The target was a DUF3783 domain-containing protein from Oscillibacter. Its binding site combined a stretch of β-sheet with neighbouring helices and loops, and the binder was a 116-residue nanobody. Every structure here was computed, and every verdict on binding is a prediction from a modelled interface, not a measurement.

Target sequence: MAGKILLFGFEDLPAILAVSAAAEPFGAEAVPVARGDYGRPIAALAGLEGGAGVPYAGGPLGGRMMVLCGLEDRLAALLPVLAQAGAGPDCLKAVLTDHNRGWNALRLFEELSRERRALSGK

Starting nanobody: QLQLVESGGGLVQAGGSLRLSCTASGSTYIMGWFRQGPGKEREFVAYIVWDDGKTYYADSVKGRFTISRDNAKNTLYLQMNSLKSEDTAVYYCAADGRNLIDFEVWGKGTRVTVSS

Co-folded model of the target and the binder:
């Protein structure tokens, strides 16, 4: 599938543009996700299936997150480039998998935060 | 908390082989090897993806290094063949969670020195 990077919590246009420019040589499109869409399944946000999800009217996630879709074969080259573009460790990152494709942004952000703590002991 | 312990480093003659091991103290889903040579930035070597078992290599090691994993022993391996002096580095094992990808957890490293 064509590569996509879903962006959550990116509120600054220059930051979005920097990621978009960094992703272009890897054949990846940056796709900002509006807060109102945080209730939709990740796979739906990636354009892989339908699904309106649960309407979301709550607050922000509490941080930046991105989901890399269809980019597994180039992660090692892509991650340093994203960090140089301003999306380093403070931006939680996941790949879209069969395991998480049905989750919404809130569920995924919570799980990434939990995994970060478990892996680092923090 | 997750801990990674590397072993198997040492001094080896150019053209020789070494096998590195990395044992994880808990569950991991994506693991890989990075290295840092003298005066250089840390660079990617290889990683293995949990869900489909696919492996990925840096161009500089492709064809010479093989990454593998023993799930029962919670151990990652790096078989290094046809070693060159430019492979001299401290080799680090790194791990990610099932969903999280950022390689934030690292071992202390194991030193590999390739003599001419």
């Amino acid at each position: 599938m064509a590569g996509k990077i879903l962006l959550f919590g990116f509120e600054d246009l220059p930051a979005i543009l920097a990621v978009s420019a960094a992703a272009e040589p890897f054949g990846a499109e940056a796709v900002p996700v509006a807060r109102g869409d945080y209730g939709r399944p990740i796979a739906a946000l990636a354009g892989l299936e339908g699904g309106a999800g649960v309407p979301y009217a709550g607050g922000p996630l509490g941080g930046r997150m991105m989901v890399l879709c269809g980019l597994e074969d180039r992660l090692a080259a892509l991650l340093p480039v994203l960090a140089q573009a301003g999306a380093g460790p403070d931006c939680l990152k996941a790949v879209l998998t069969d395991h998480n494709r049905g989750w919404n942004a809130l569920r995924l952000f919570e799980e990434l935060s939990r995994e970060r703590r478990a892996l680092s002991g923090k | 908390q997750l801990q990674l312990v590397e072993s198997g480093g040492g001094l080896v003659q150019a053209g020789g082989s070494l096998r590195l091991s990395c044992t994880a103290s808990g569950s991991t889903y994506i693991m890989g090897w990075f290295r840092q040579g003298p005066g250089k930035e840390r660079e990617f070597v290889a990683y293995i993806v949990w869900d489909d078992g696919k492996t990925y290599y840096a161009d500089s090691v492709k064809g010479r290094f093989t990454i593998s994993r023993d799930n029962a022993k919670n151990t990652l391996y790096l078989q290094m063949n046809s070693l060159k002096s430019e492979d001299t580095a401290v080799y680090y094992c790194a791990a990610d969670g099932r969903n999280l990808i950022d390689f934030e957890v690292w071992g202390k490293g194991t030193r590999v020195t390739v003599s001419s």

Numbering runs sequentially along each chain and follows no antibody scheme. In the starting model, the nanobody's CDR3 loop lay against the target's K93–V95 strand and the helix bearing E115, R116 and L119. Binder F44, Y47 and Y56 met a second patch, target E72–A76.

The first variant, K54→R, was predicted to enhance affinity and became the current lead. The lysine, in CDR2, had no stable contact, while the arginine just reached target E72. Its longer, positively charged side chain may have suited that acidic loop, though the contact was marginal.

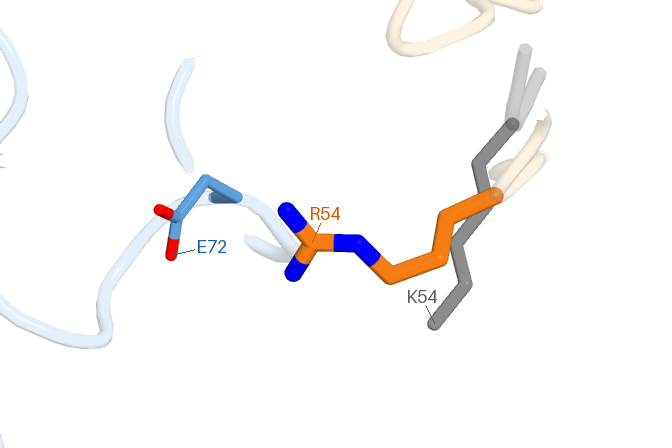
K54→R beside target E72, with the old side chain in gray, the new one in orange and the target in blue. In every panel, a dashed line is a polar contact in that particular model; the text follows the consensus of the predictions, so the two can differ.

Placing Y47→Q in the current lead shifted predicted binding sharply for the worse. This framework tyrosine had hydrogen-bonded to the backbone of target E72 and L75 and rested against E72. Glutamine kept those bonds and added another to target A76, but neither it nor binder Y56 now packed against E72. Extra hydrogen bonding apparently could not replace the aromatic ring.

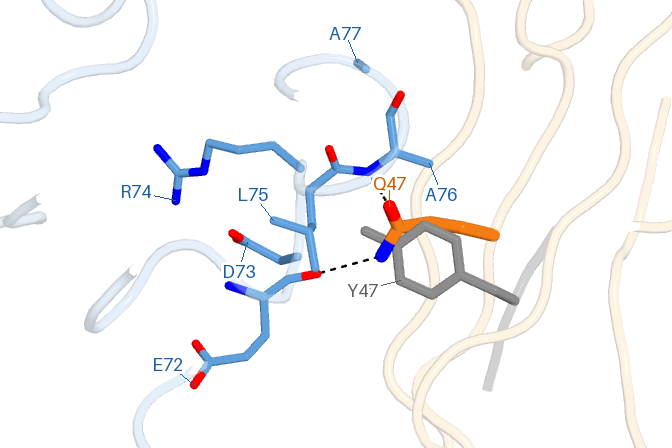
Y47→Q against the target segment from E72 to A77.

With G97→R/N99→D, binding was likely to be far poorer, and the nanobody could not be placed reliably. Binder G97 had grazed target E115 and L119, while N99 hydrogen-bonded to target N100 and E115. Arginine may have crowded the loop, or aspartate may have been repelled by E115; the pair did not separate these possibilities.

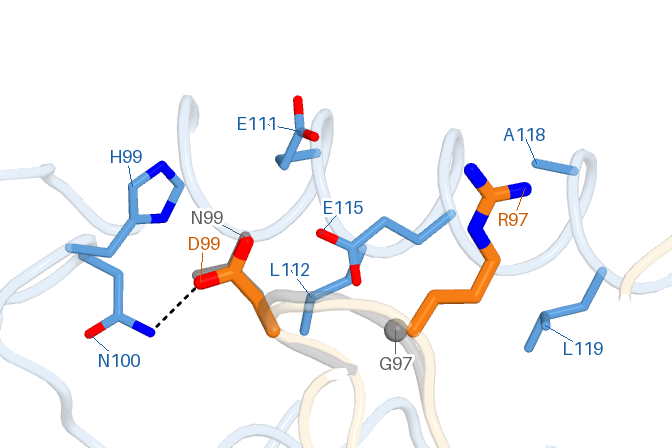
G97→R/N99→D among target residues including N100, E115 and L119.

Y56→R/L100→I was flagged as probably much looser than the current lead, and its pose was uncertain. Binder Y56 had lain against target E72 and D73, and L100 against target L112, E115 and R116. Losing the ring or moving the leucine's branch nearer the backbone could each have spoiled the fit.

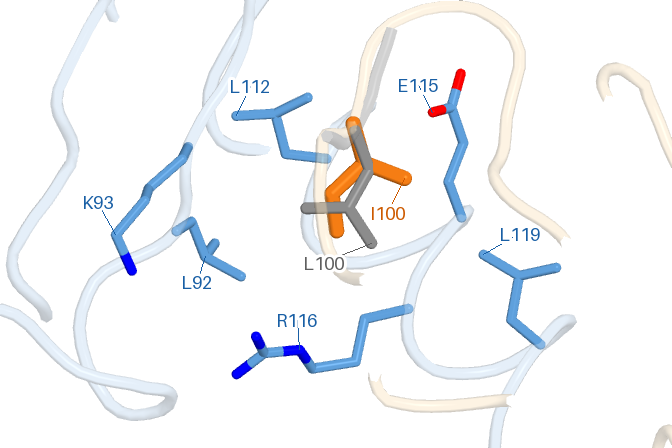
The L100→I edit, with target L92, L112, E115 and R116.

Predicted affinity after R98→N/N99→P was greatly reduced, again without a dependable pose. Both original residues had hydrogen-bonded through their backbones to target E115. Proline lacks a backbone NH and restricts loop shape, making it a plausible culprit, but it was not tested alone.

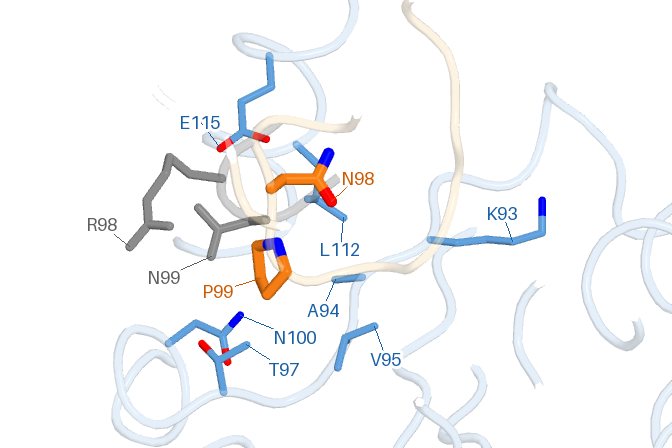
R98→N/N99→P laid onto the earlier design's pose, near target V95, N100 and E115.

N99→Y/L100→M was judged neutral for predicted affinity and was not kept. Tyrosine gave up the asparagine's side-chain hydrogen bonds but lay against target W103 and E115. Methionine still met target R116, though no longer L112. Both retained their backbone bonds to target E115, and binder D102 gained a salt bridge to target K93, so gains and losses may have balanced.

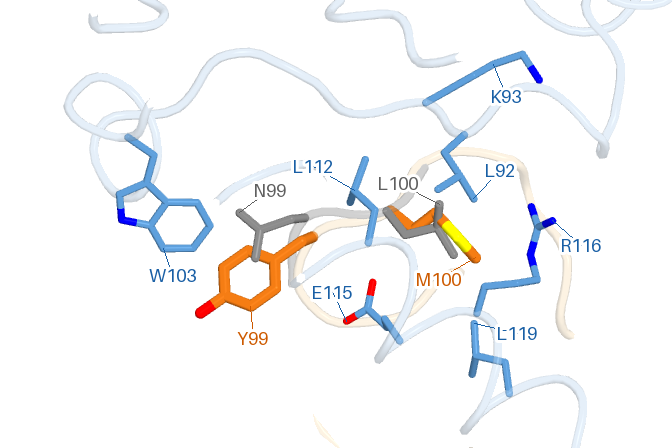
N99→Y/L100→M with target W103, L112, E115 and R116.

D96→G, introduced into the current lead, shifted modelled binding favorably and was carried forward. This position at the base of CDR3 only brushed target L119, before and after. Elsewhere, binder D102 formed a salt bridge with target K93, and binder Y47 moved its packing from target E72 to L75. The benefit was probably indirect, with the loss of a charge or a freer backbone letting the loop settle.

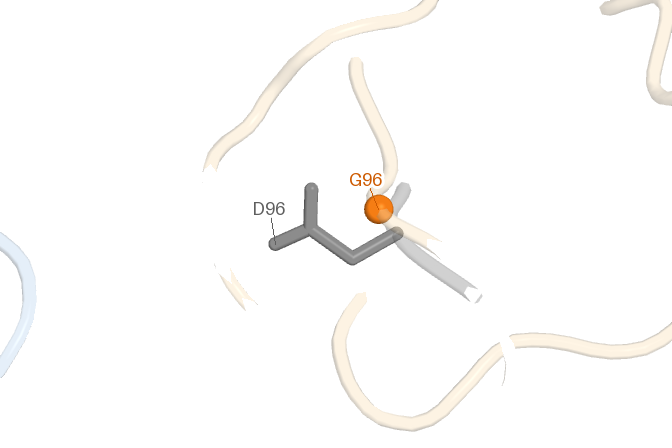
D96→G, with no target residue near enough to be drawn.

Once R98→E/I101→Y was made, binding was expected to be much poorer, and no convincing pose emerged. Binder I101 had nestled against target L68, K93, A94 and V95, pairing its backbone with that of K93. Tyrosine may have been too large there, although the other edit also put a negative charge near target E115.

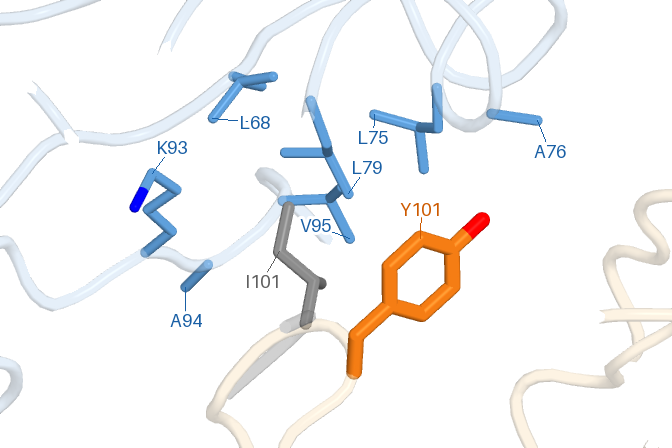
The I101→Y edit, with target L68, L75, L79 and K93–V95.

Y29→W/Y47→D came out as probably far looser than the current lead. In CDR1, tryptophan kept the contact with target V95 and exchanged T97 for L75. Aspartate lost all of Y47's hydrogen bonds to the backbone of target E72, R74 and L75, and scarcely reached A76. That looked the heavier loss, but the edits were not separated.

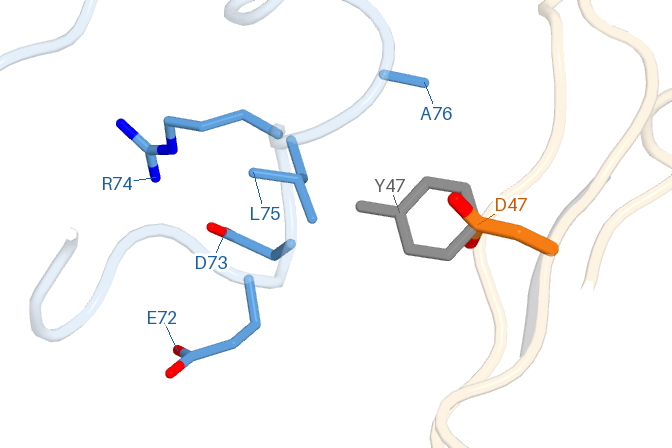
The Y47→D edit beside target E72–A76.

Computed affinity fell steeply after Y29→K/L100→Q, leaving the binding mode unresolved. Binder Y29 had covered target V95 and T97, while L100 sat among target L92, L112 and R116. Both edits put polar groups against largely nonpolar surfaces, and either could have been costly.

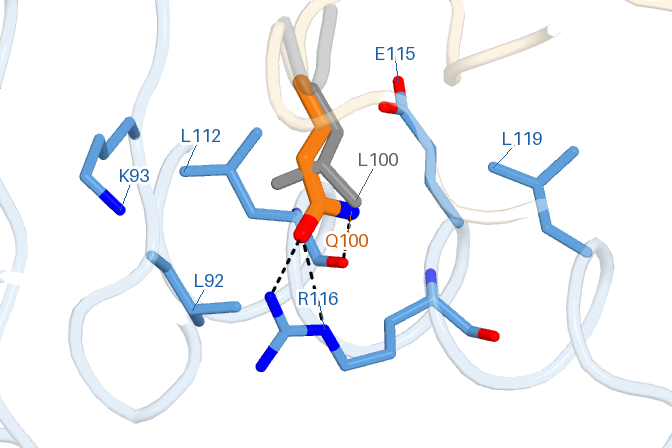
The L100→Q edit among target L92, L112, E115 and R116.

L100→H, on its own, was predicted to reduce affinity. Histidine preserved the backbone bond to target E115 and hydrogen-bonded to R116, but lost the packing against target L92 and L112. Binder E104 also stopped leaning on target R116. The new polar bond seemed a poor exchange for hydrophobic contact.

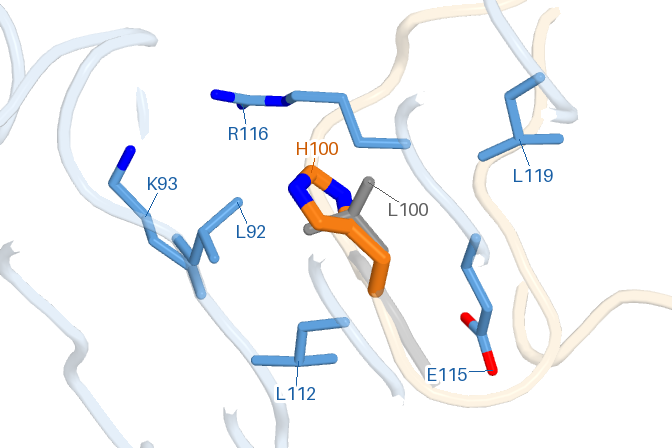
L100→H with target L92, L112, E115 and R116.

Putting I101→V into the current lead moved predicted binding in a favorable direction, and the edit was retained. Valine kept the backbone pairing with target K93 and the packing along K93–V95, but no longer met L68. Binder D102 also lost its salt bridge to target R116. Valine is well suited to strand-like backbones, but the contacts did not explain the gain.

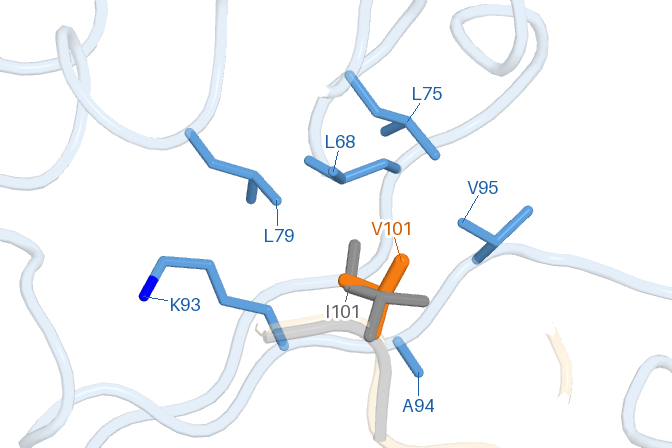
I101→V with target L68, L75, L79 and K93–V95.

With I30→L, binding was likely to be comparable, so the current lead stood. Leucine settled against target L75, which isoleucine had only skimmed, while binder F103 lost its packing against target L79. One hydrophobic contact may simply have replaced another.

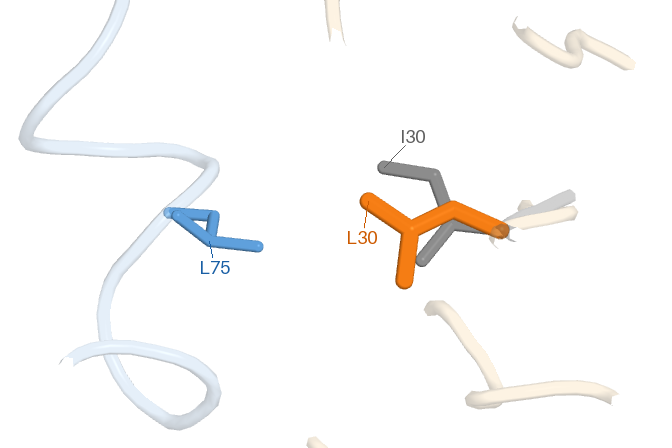
I30→L next to target L75.

G97→N/R98→I registered as probably much looser than the current lead. Asparagine pressed against target E115, but isoleucine lost the backbone bond that R98 had made there. Farther away, binder R54 lost the salt bridge it had by then formed with target E72. Replacing the glycine or adding a β-branched neighbour may have distorted CDR3.

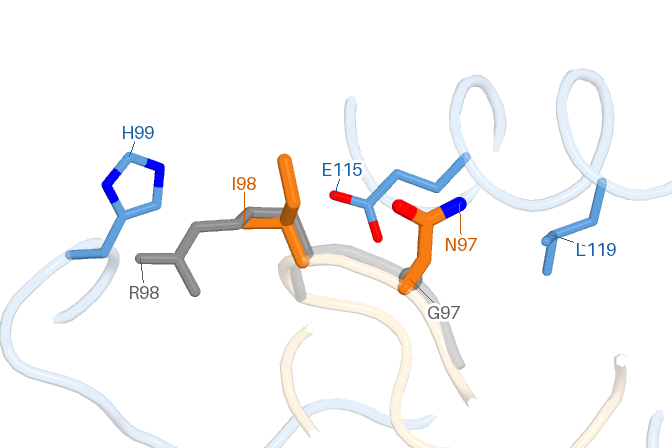
G97→N/R98→I with target H99, E115 and L119.

Modelled affinity improved after V49→I/F103→P, and both edits entered the current lead. Isoleucine made a glancing contact with target E72, while proline kept little of the phenylalanine's contact with target L79. Binder E104 gained packing against target L119, and binder V101 lost it against target A94. Proline may have stiffened CDR3 usefully, but the contacts gave no clear explanation and neither edit could be credited alone.

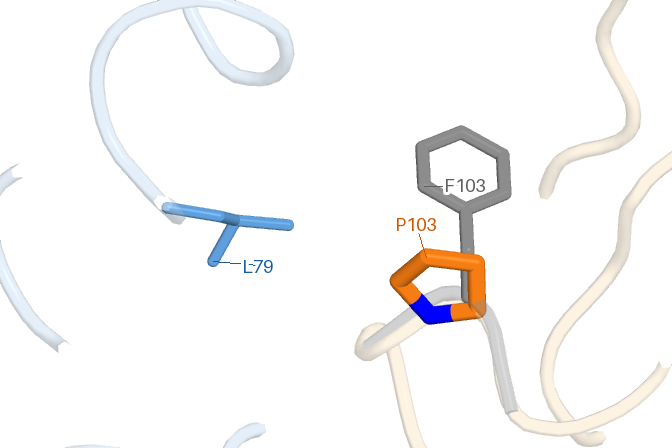
The F103→P edit near target L79.

N99→Y, this time alone, was predicted to be affinity-neutral and was not adopted. The side-chain hydrogen bonds to target N100 and E115 again gave way to ring packing against W103 and E115, with the backbone bond intact. Binder D51 gained a hydrogen bond to target H99, while binder Y47 lost one to target R74. The asparagine's side-chain bonds therefore appeared replaceable.

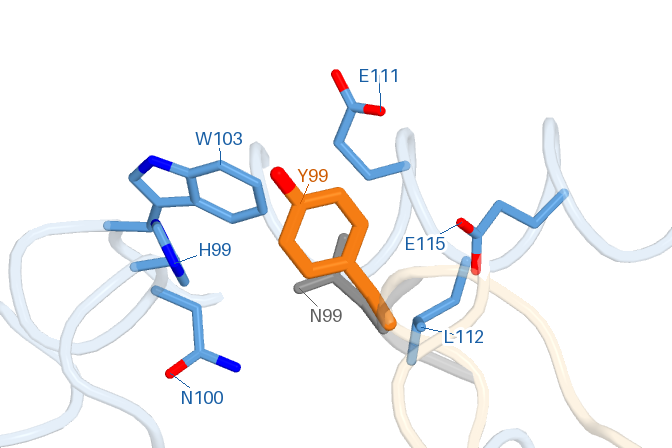
N99→Y with target H99, N100, W103 and E115.

E104→A, when placed in the current lead, shifted predicted binding unfavorably. Alanine still touched target L119 but lost both the salt bridge and the packing with target R116. Added packing by binder V101 and D102 along the target strand apparently did not make up for that charge pair.

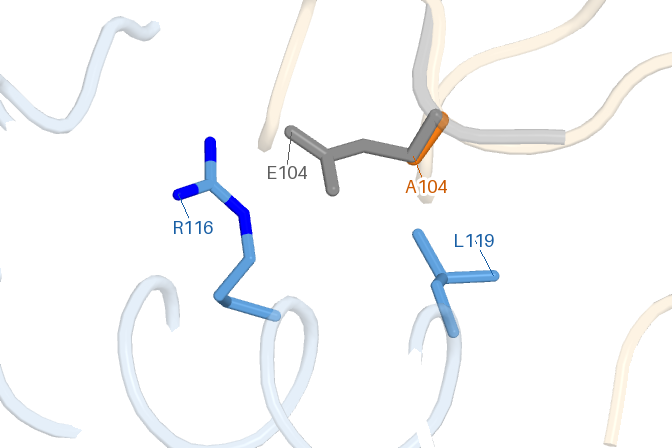
E104→A beside target R116 and L119.

With Y29→R, binding was expected to be far poorer. Arginine left the tyrosine's place against target V95 and T97 and made only faint contact with L119. Binder Y47 also lost its bonds to the backbone of target R74 and L75 and its packing against A76. Such distant losses suggested that the ring had helped orient the whole nanobody.

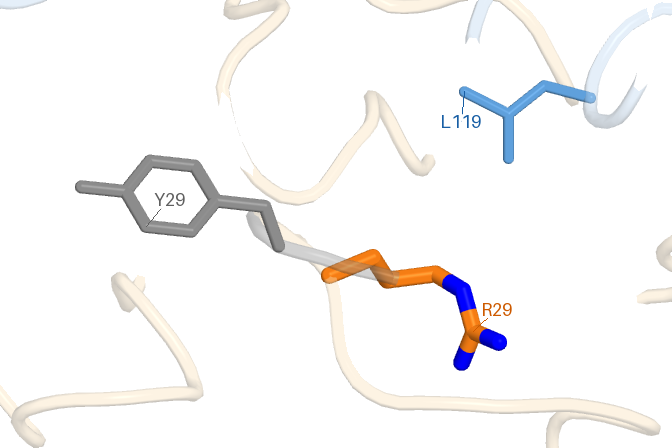
Y29→R near target L119, with the old binder laid onto the new pose.

R54→S was flagged as probably looser than the current lead. Arginine had lain along target E72 and formed a salt bridge with it, whereas serine made no lasting contact. Binder Q1 also lost its contact with target G121. The result supported the idea that a long, basic side chain was useful opposite E72.

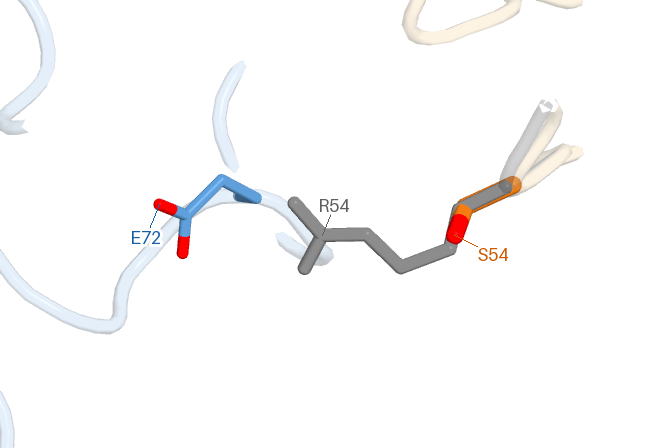
R54→S beside target E72.

The best design overall carried V49→I/K54→R/D96→G/I101→V/F103→P. It was predicted to bind far better than the starting nanobody, and its interface was modelled with confidence.

Final nanobody: QLQLVESGGGLVQAGGSLRLSCTASGSTYIMGWFRQGPGKEREFVAYIIWDDGRTYYADSVKGRFTISRDNAKNTLYLQMNSLKSEDTAVYYCAAGGRNLVDPEVWGKGTRVTVSS

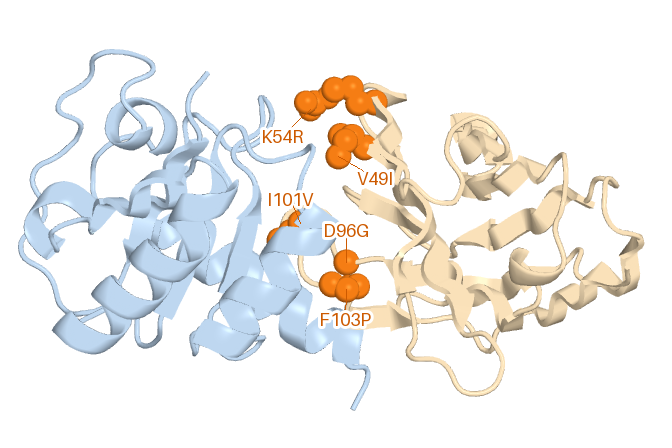
The whole final complex, with the target in pale blue, the binder in pale orange and side chains that differ from the start as orange spheres.

Taken together, the predictions favored a CDR3 whose backbone bonded to target E115 through binder positions 98–100 and to target K93 through position 101. Position 100 suited a hydrophobic side chain facing target L92 and L112, with leucine retained and methionine tolerated in a paired edit. Valine was preferred to isoleucine at 101, and 99 accepted asparagine or tyrosine against target W103. Glycine was favored at binder position 96, while I49 and P103 were supported only as a pair.

Around that loop, the models favored binder Y29 over target V95 and T97, and binder Y47 along target E72–A76. Complementary charges completed the interface, with binder R54, D102 and E104 meeting target E72, K93 and R116, respectively. The predictions argued against trading either tyrosine for a nonaromatic polar residue, making position 100 polar, or removing the salt bridges at 54 and 104. Every paired edit involving binder G97 or R98 also fared much worse, so both looked best left alone.